Side-chain swaps in a nanobody against XisI

The target is the XisI protein from Cyanophyceae: MDTMMFYQNTVEKILKDYAEIPYSYGDIRQYVIVDAERTHFLLFNEGWNGKKRVHGVVTHVEIRDSKLWIHFDGTEDGITDELVTAGISKENIVLAFHPPQVRQHTGYAIA

The starting nanobody, numbered sequentially along its chain: DVQLVESGGGLVQPGGSLRLSCAASESIDGIFRMAWYRQGPGEQRELVAVINSKGRTNYADSVKGRFTISRDNAKNMVYLLMSNLRPEDTAVYYCNRIRGTPWGQGTQVTVSS

Here is the predicted structure of the unmutated complex.
Amino acid sequence: MDTMMFYQNTVEKILKDYAEIPYSYGDIRQYVIVDAERTHFLLFNEGWNGKKRVHGVVTHVEIRDSKLWIHFDGTEDGITDELVTAGISKENIVLAFHPPQVRQHTGYAIA
Amino acid sequence: DVQLVESGGGLVQPGGSLRLSCAASESIDGIFRMAWYRQGPGEQRELVAVINSKGRTNYADSVKGRFTISRDNAKNMVYLLMSNLRPEDTAVYYCNRIRGTPWGQGTQVTVSS
């Protein structure tokens, strides 16, 4: 399995596993959206908490330049530890929700 | 595939307690989430408890406050401590990783007076 396919399969699996965990409030479901080129992976939630509409992206990962760019991650524990446990090196993960100046202090890739 | 053997089920009265065990054939250190499911008569298998490798747990609303999931990675064991059992908890209980296959045979829990 080449590196691109390994990244694609790993990200999709992690997000789909997250989507299976029961939400603790409301009538909310989570599901994974993947673009046609399989370079963008979104964990999405949708539903209702009483009369309040719940609708949005929980996590957004892009595969770009042979690295995982985490543009947003609203999961409780973050997905980075799970990615590392699955065998993806920190040097191949970019915390894109930080400006580049902050990234140099994280132990992950700057770009 | 990890083989899973569930045990500890039985007949118990309402309000009683049971501790279920799940023995895995391989190390579970690399398995980020382990879970207990249950399947009642004529029902779909439902997730009741999840534990991740950091010890964070999630529970279905129907069992929250009464059930406690735990894992012992050194022994390749997952446990479900069930307290204040109710007749509606009657089911075959299974352990697995999230979205995992294959399933073990499960362990029957029957809550009846």

All structures and outcomes here are computed, and every statement about binding rests on a prediction of the interface, not a measurement.

The first mutant carries S53L in CDR2, where the binder's Ser53 has no lasting contact with the target. It ranks better and becomes the reference. Leu53 grazes the target's Thr85, and the binder's Phe32 now rests against that threonine too. The larger nonpolar side chain probably helps extend a small hydrophobic patch.

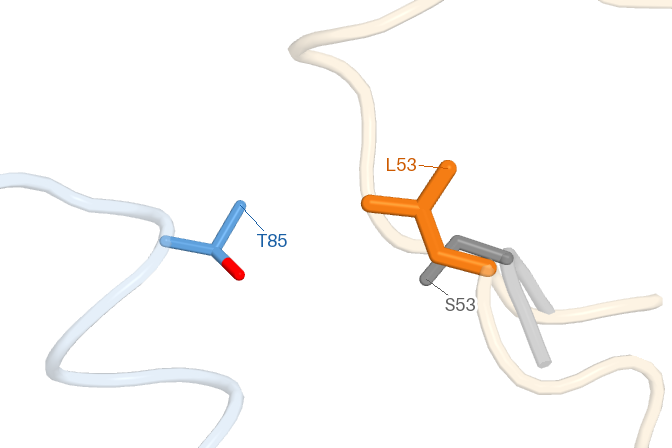
S53L beside the target's Thr85, with the old side chain in gray, the new one in orange and target residues in blue. Only one of the repeated predictions is pictured each time, with dashes for its possible hydrogen bonds; a bond that most other predictions lack is treated as absent in the text.

I98A shortens a CDR3 residue that lies against the target's Asp17 and Glu20. The mutant ranks far worse, and no reliable complex is predicted. Even acidic side chains have nonpolar carbons to pack against, and alanine is probably too short to reach them.

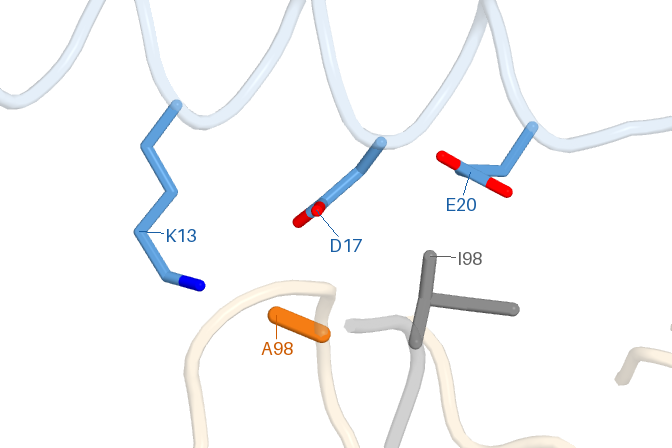
I98A with the target's Lys13, Asp17 and Glu20.

The next mutant combines D29S, at a CDR1 position with no regular target contact, and L53S, which removes the leucine brushing the target's Thr85. It ranks worse. Neither serine holds a contact. Losing Leu53 is the likelier cause, given its earlier benefit, though an effect of D29S cannot be excluded.

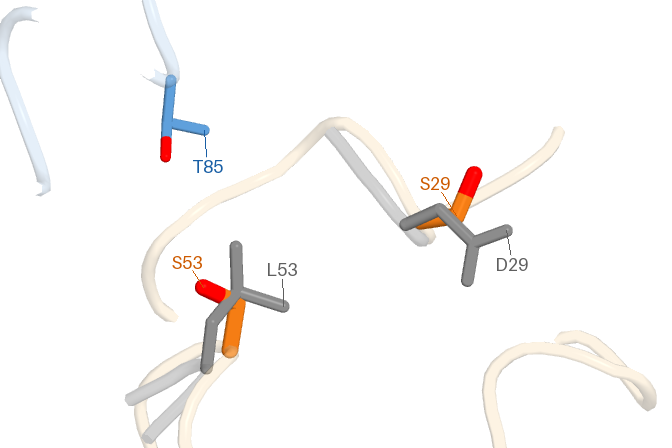
L53S and D29S with the target's Thr85.

F32Y and R56S come together. In CDR1, Phe32 lies against the target's Glu82 and Thr85, while in CDR2, Arg56 packs and forms salt bridges with the target's Glu76 and Asp77. The ranking hardly moves, and the reference stays. Tyr32 keeps the ring's contacts, and Ser56 hydrogen-bonds to Asp77. The salt bridges thus appear dispensable, unless the tyrosine offsets their loss.

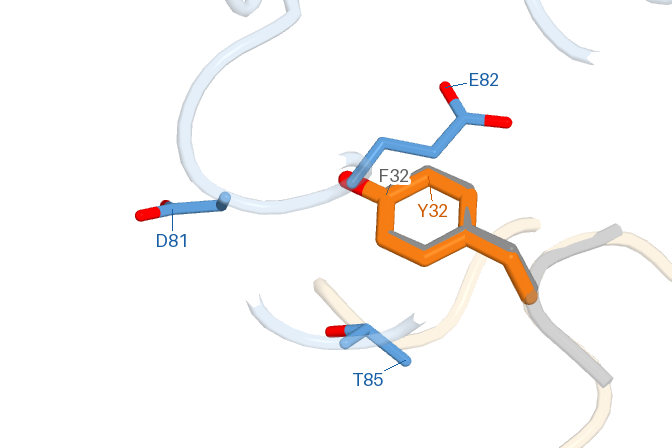
F32Y with the target's Asp81, Glu82 and Thr85.

R56D reverses the charge of the arginine that pairs with the target's Glu76 and Asp77. This swap is predicted to be severely damaging, leaving the nanobody without a dependable placement. Since serine was accommodated here, repulsion between carboxylates is a likelier explanation than the missing arginine alone.

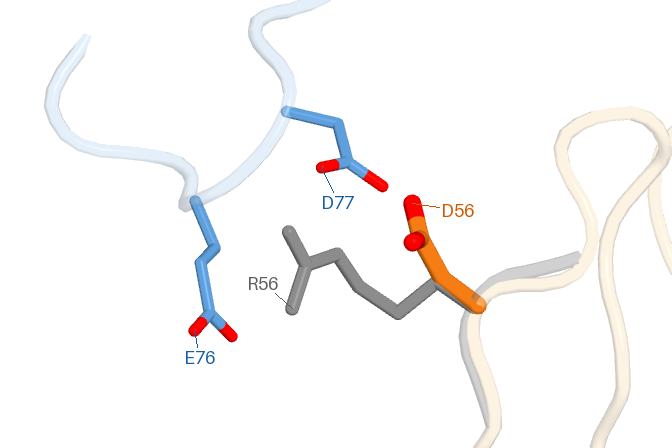
R56D laid onto the reference pose, with the target's Glu76 and Asp77.

R56K, at that same position, is paired with R99L in CDR3. Arg99 lies along the target's Lys16 and Glu20 and forms a salt bridge with its Asp17. The mutant ranks far worse, with no convincing binding mode. Lysine preserves the charge at 56 whereas leucine cannot form a salt bridge, so suspicion falls on R99L, although neither swap is tested alone.

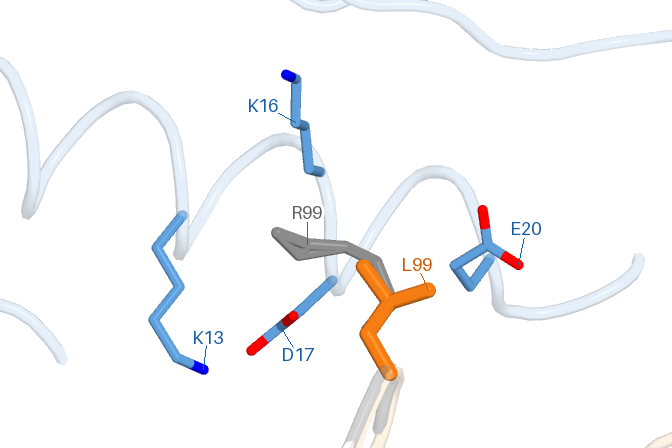
R99L with the target's Lys13, Lys16, Asp17 and Glu20.

N52D and N58I alter two CDR2 asparagines. Asn52 hydrogen-bonds to the target's Asp77, and Asn58 touches the target's Ile21. A large drop in rank follows, and the model cannot settle on a complex. Aspartate at 52 would replace a hydrogen-bond donor with a negative charge facing Asp77, a plausible cause, but the share of N58I is unknown.

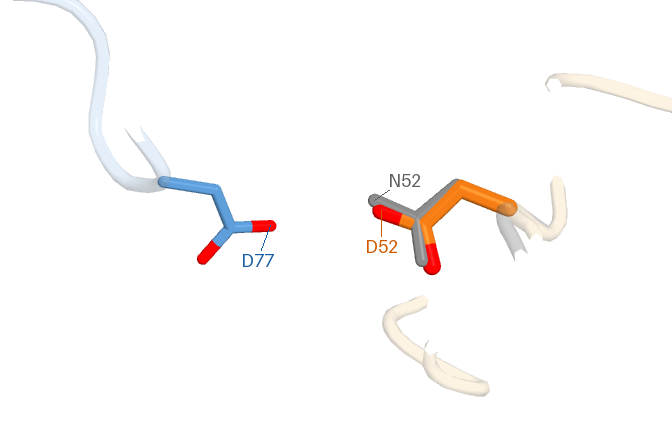
N52D laid onto the reference pose, with the target's Asp77.

R33K is combined with R56D, which again replaces the partner of the target's Glu76 and Asp77. Arg33, in CDR1, leans on the target's Tyr18 and Ile21 and forms a salt bridge with its Glu82. The pair is predicted to be very damaging, and the pose becomes uncertain. R56D does this by itself, so little is learned about lysine at 33.

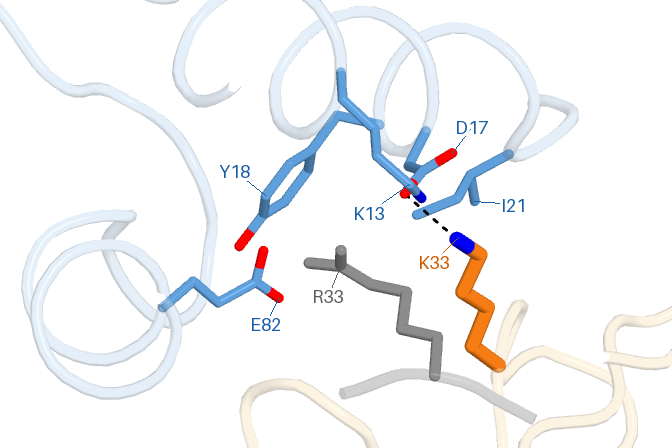
R33K with the target's Asp17, Tyr18, Ile21 and Glu82.

N52S and R56N change the asparagine bonded to the target's Asp77 and the arginine bridging to its Glu76 and Asp77. This mutant ranks better, and both swaps enter the reference. Ser52 keeps the hydrogen bond, while Asn56 lies against both acids and hydrogen-bonds to Asp77. That aspartate also gains a contact with the binder's Phe32 and a salt bridge with its Arg33. Smaller neutral donors may let Asp77 settle closer to CDR1, though the credit cannot be divided between them.

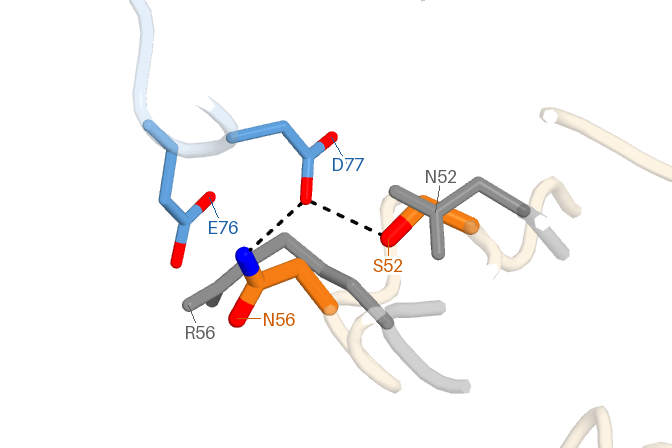
R56N and N52S with the target's Glu76 and Asp77.

F32R and I98N come next. Phe32 now covers the target's Asp77, Asp81, Glu82 and Thr85, and Ile98 still meets its Asp17 and Glu20. The mutant ranks far worse and yields no trustworthy pose. Arginine might seem suited to so many acids, but both swaps give up nonpolar packing surface, and either could be responsible.

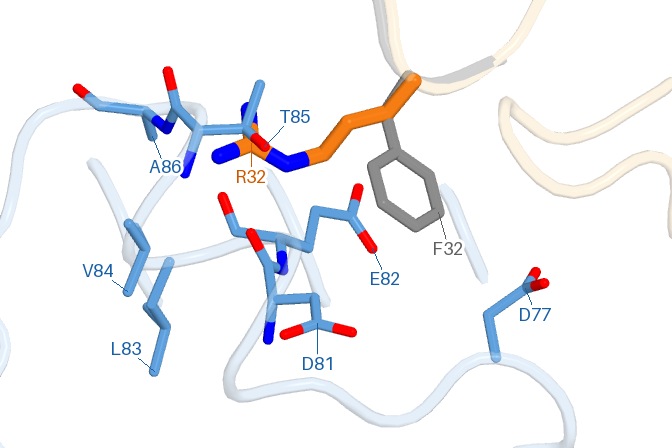
F32R laid onto the reference pose, with target residues including Asp77, Asp81, Glu82 and Thr85.

R33K returns alongside I98W. In the current reference, Arg33 hydrogen-bonds to the target's Tyr18, touches Tyr18 and Ile21, and forms salt bridges with Asp77 and Glu82. Ile98 sits against the target's Asp17 and Glu20. The swaps are predicted to be highly damaging, with no reliable interface remaining. Lysine may be unable to serve as many partners as arginine's guanidinium group, or tryptophan may be too bulky for its site.

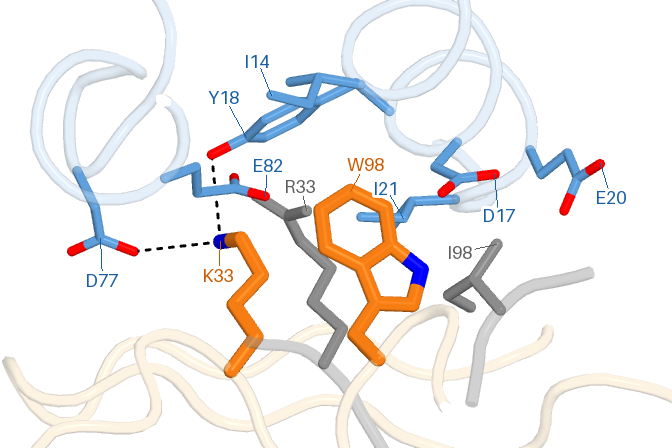
R33K and I98W with target residues including Asp17, Tyr18, Glu20, Ile21, Asp77 and Glu82.

G30S and F32W both fall in CDR1, where Gly30 skims the target's Thr85 and Phe32 spans its Asp77, Asp81, Glu82 and Thr85. The pair is predicted to be advantageous and is carried forward. Ser30 remains a marginal contact, while Trp32 keeps the ring's partners and adds a hydrogen bond to Asp77. Elsewhere the binder's Val50 reaches the target's Ile21, and its Asn56 loses packing against Asp77 but keeps the hydrogen bond. An indole offers both a broad face and an NH donor, which may explain the gain, although Ser30 could contribute.

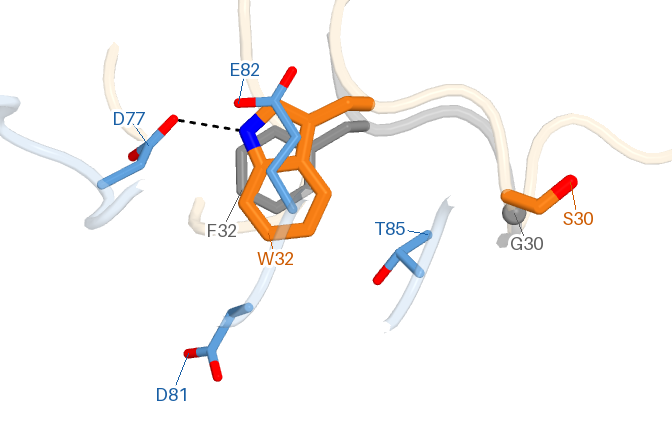
F32W and G30S with the target's Asp77, Asp81, Glu82 and Thr85.

N56H replaces the asparagine that touches the target's Glu76 and bonds to its Asp77, and I98K replaces the isoleucine against its Asp17 and Glu20. This mutant ranks far worse, and its placement is unresolved. A positive charge near acids does not ensure a good fit. Lysine may lack the compact shape needed at 98, though histidine could also disturb CDR2.

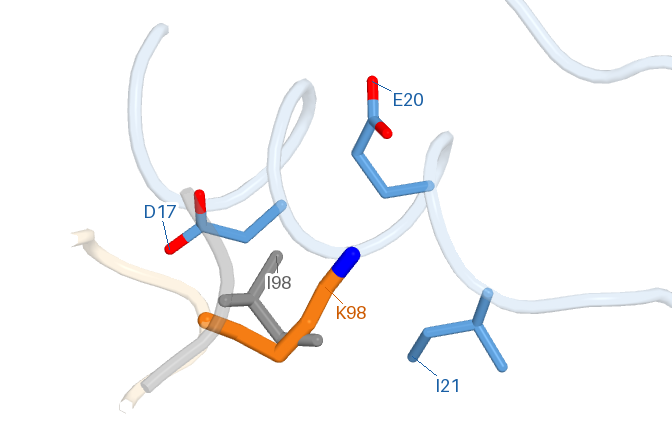
I98K laid onto the reference pose, with the target's Asp17, Glu20 and Ile21.

W32F is paired with N58I. Trp32 bonds to the target's Asp77 and also lies over its Asp81, Glu82 and Thr85, while Asn58 touches its Ile21. The mutant ranks worse. Phe32 lacks the hydrogen bond and the Asp81 contact, whereas Ile58 still meets Ile21. The binder's Asn56 regains packing against Asp77, but its Arg33 loses Ile21, and its framework Lys64 loses a hydrogen bond to the backbone of the target's Ser24. The result supports a role for the indole without clearing N58I.

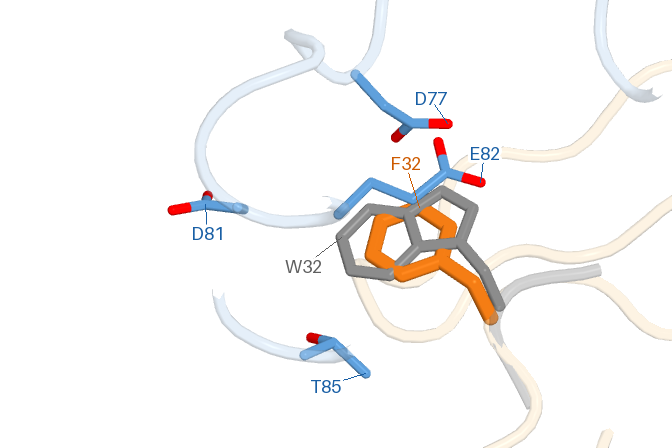
W32F with the target's Asp77, Asp81, Glu82 and Thr85.

N58V changes only the asparagine beside the target's Ile21. It is predicted to be tolerated, ranking about level with the reference, which is retained. Val58 makes the same contact, suggesting that the amide is not essential and that a nonpolar replacement of similar size adds little.

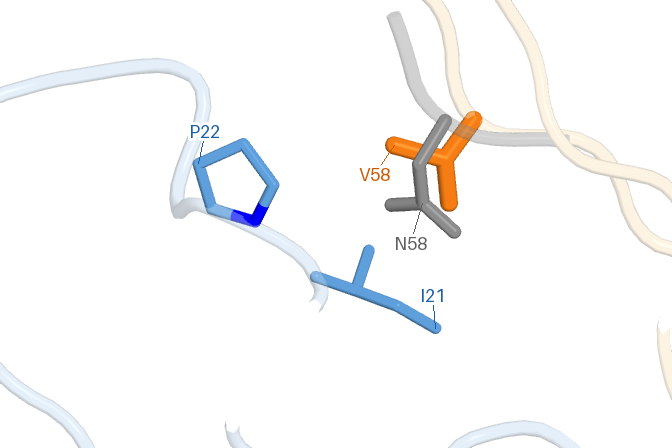
N58V with the target's Ile21 and Pro22.

K54R and R99K exchange one basic residue for the other. In CDR2, Lys54 lies against the target's Asp77 and Asp81, bonding to the backbone of the first and forming a salt bridge with the second. Arg99 bonds to the backbone of the target's Lys13, besides contacting Lys16, Asp17 and Glu20. The rank falls sharply, and no credible complex emerges. Both charges are preserved, so reach and hydrogen-bond geometry probably matter at one or both sites.

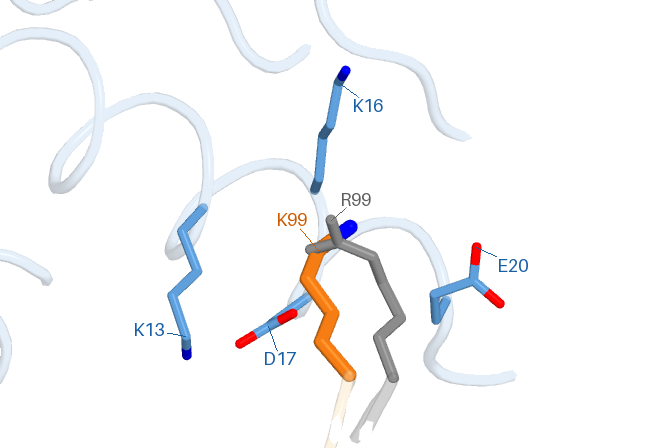
R99K laid onto the reference pose, with the target's Lys13, Lys16, Asp17 and Glu20.

W32R and N56K replace the tryptophan stretching from the target's Asp77 to its Thr85 and the asparagine beside its Glu76 and Asp77. They are predicted to be severely damaging, with no well-defined pose. Extra positive charge apparently cannot make up for the lost ring and amide, though the two effects are not separated.

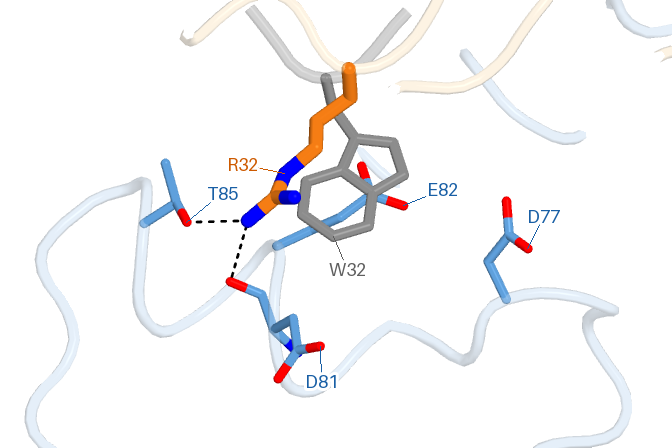
W32R with the target's Asp77, Asp81, Glu82 and Thr85.

S52R replaces the serine bonded to the target's Asp77, and I98T replaces the isoleucine against its Asp17 and Glu20. The mutant ranks far worse, and the model finds no dependable arrangement. Arginine may crowd the space around Asp77, while threonine keeps isoleucine's branching but offers less nonpolar surface. Either could account for the loss.

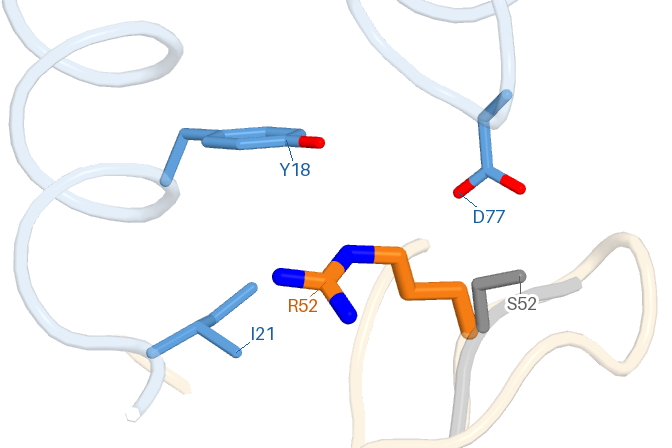
S52R laid onto the reference pose, with the target's Tyr18, Ile21 and Asp77.

The best design overall carries G30S, F32W, N52S, S53L and R56N. It ranks far better than the start and has a confidently predicted interface.

Its sequence is: DVQLVESGGGLVQPGGSLRLSCAASESIDSIWRMAWYRQGPGEQRELVAVISLKGNTNYADSVKGRFTISRDNAKNMVYLLMSNLRPEDTAVYYCNRIRGTPWGQGTQVTVSS

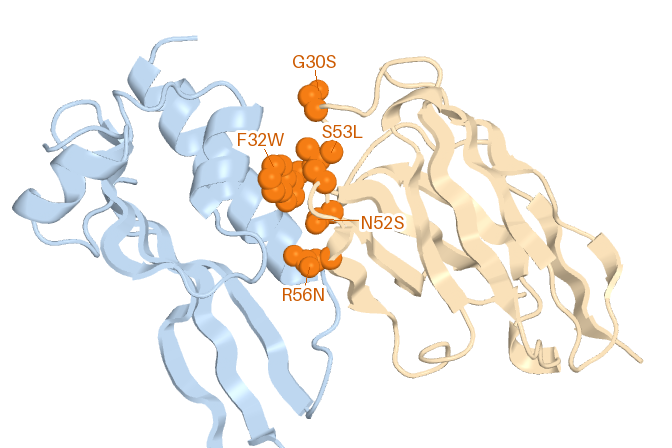
The final complex, with the target in pale blue, the binder in pale orange and side chains that differ from the start as orange spheres.

The predictions favor a binder that surrounds the target's Asp77 with hydrogen-bond donors: small neutral ones at 52 and 56, and tryptophan at 32, whose ring also covers the target's Asp81, Glu82 and Thr85. Leucine at 53 helps near that threonine. The favored design keeps Arg33 for the target's Asp77 and Glu82, Lys54 for its Asp81 and Arg99 for its Asp17, although these were only changed in pairs. Against the target's Asp17 and Glu20, the predictions favor isoleucine at 98, since every mutant that replaces it ranks far worse. The binder's Leu47, Val50 and residue 58 meet the target's Ile21 and Pro22, with asparagine or valine serving equally at 58.

The clearest things to avoid are a negative charge facing the target's Glu76 and Asp77 and a shortened side chain at 98. Acidic as this surface is, the predictions give no support to simply adding positive charge, or to treating lysine and arginine as interchangeable.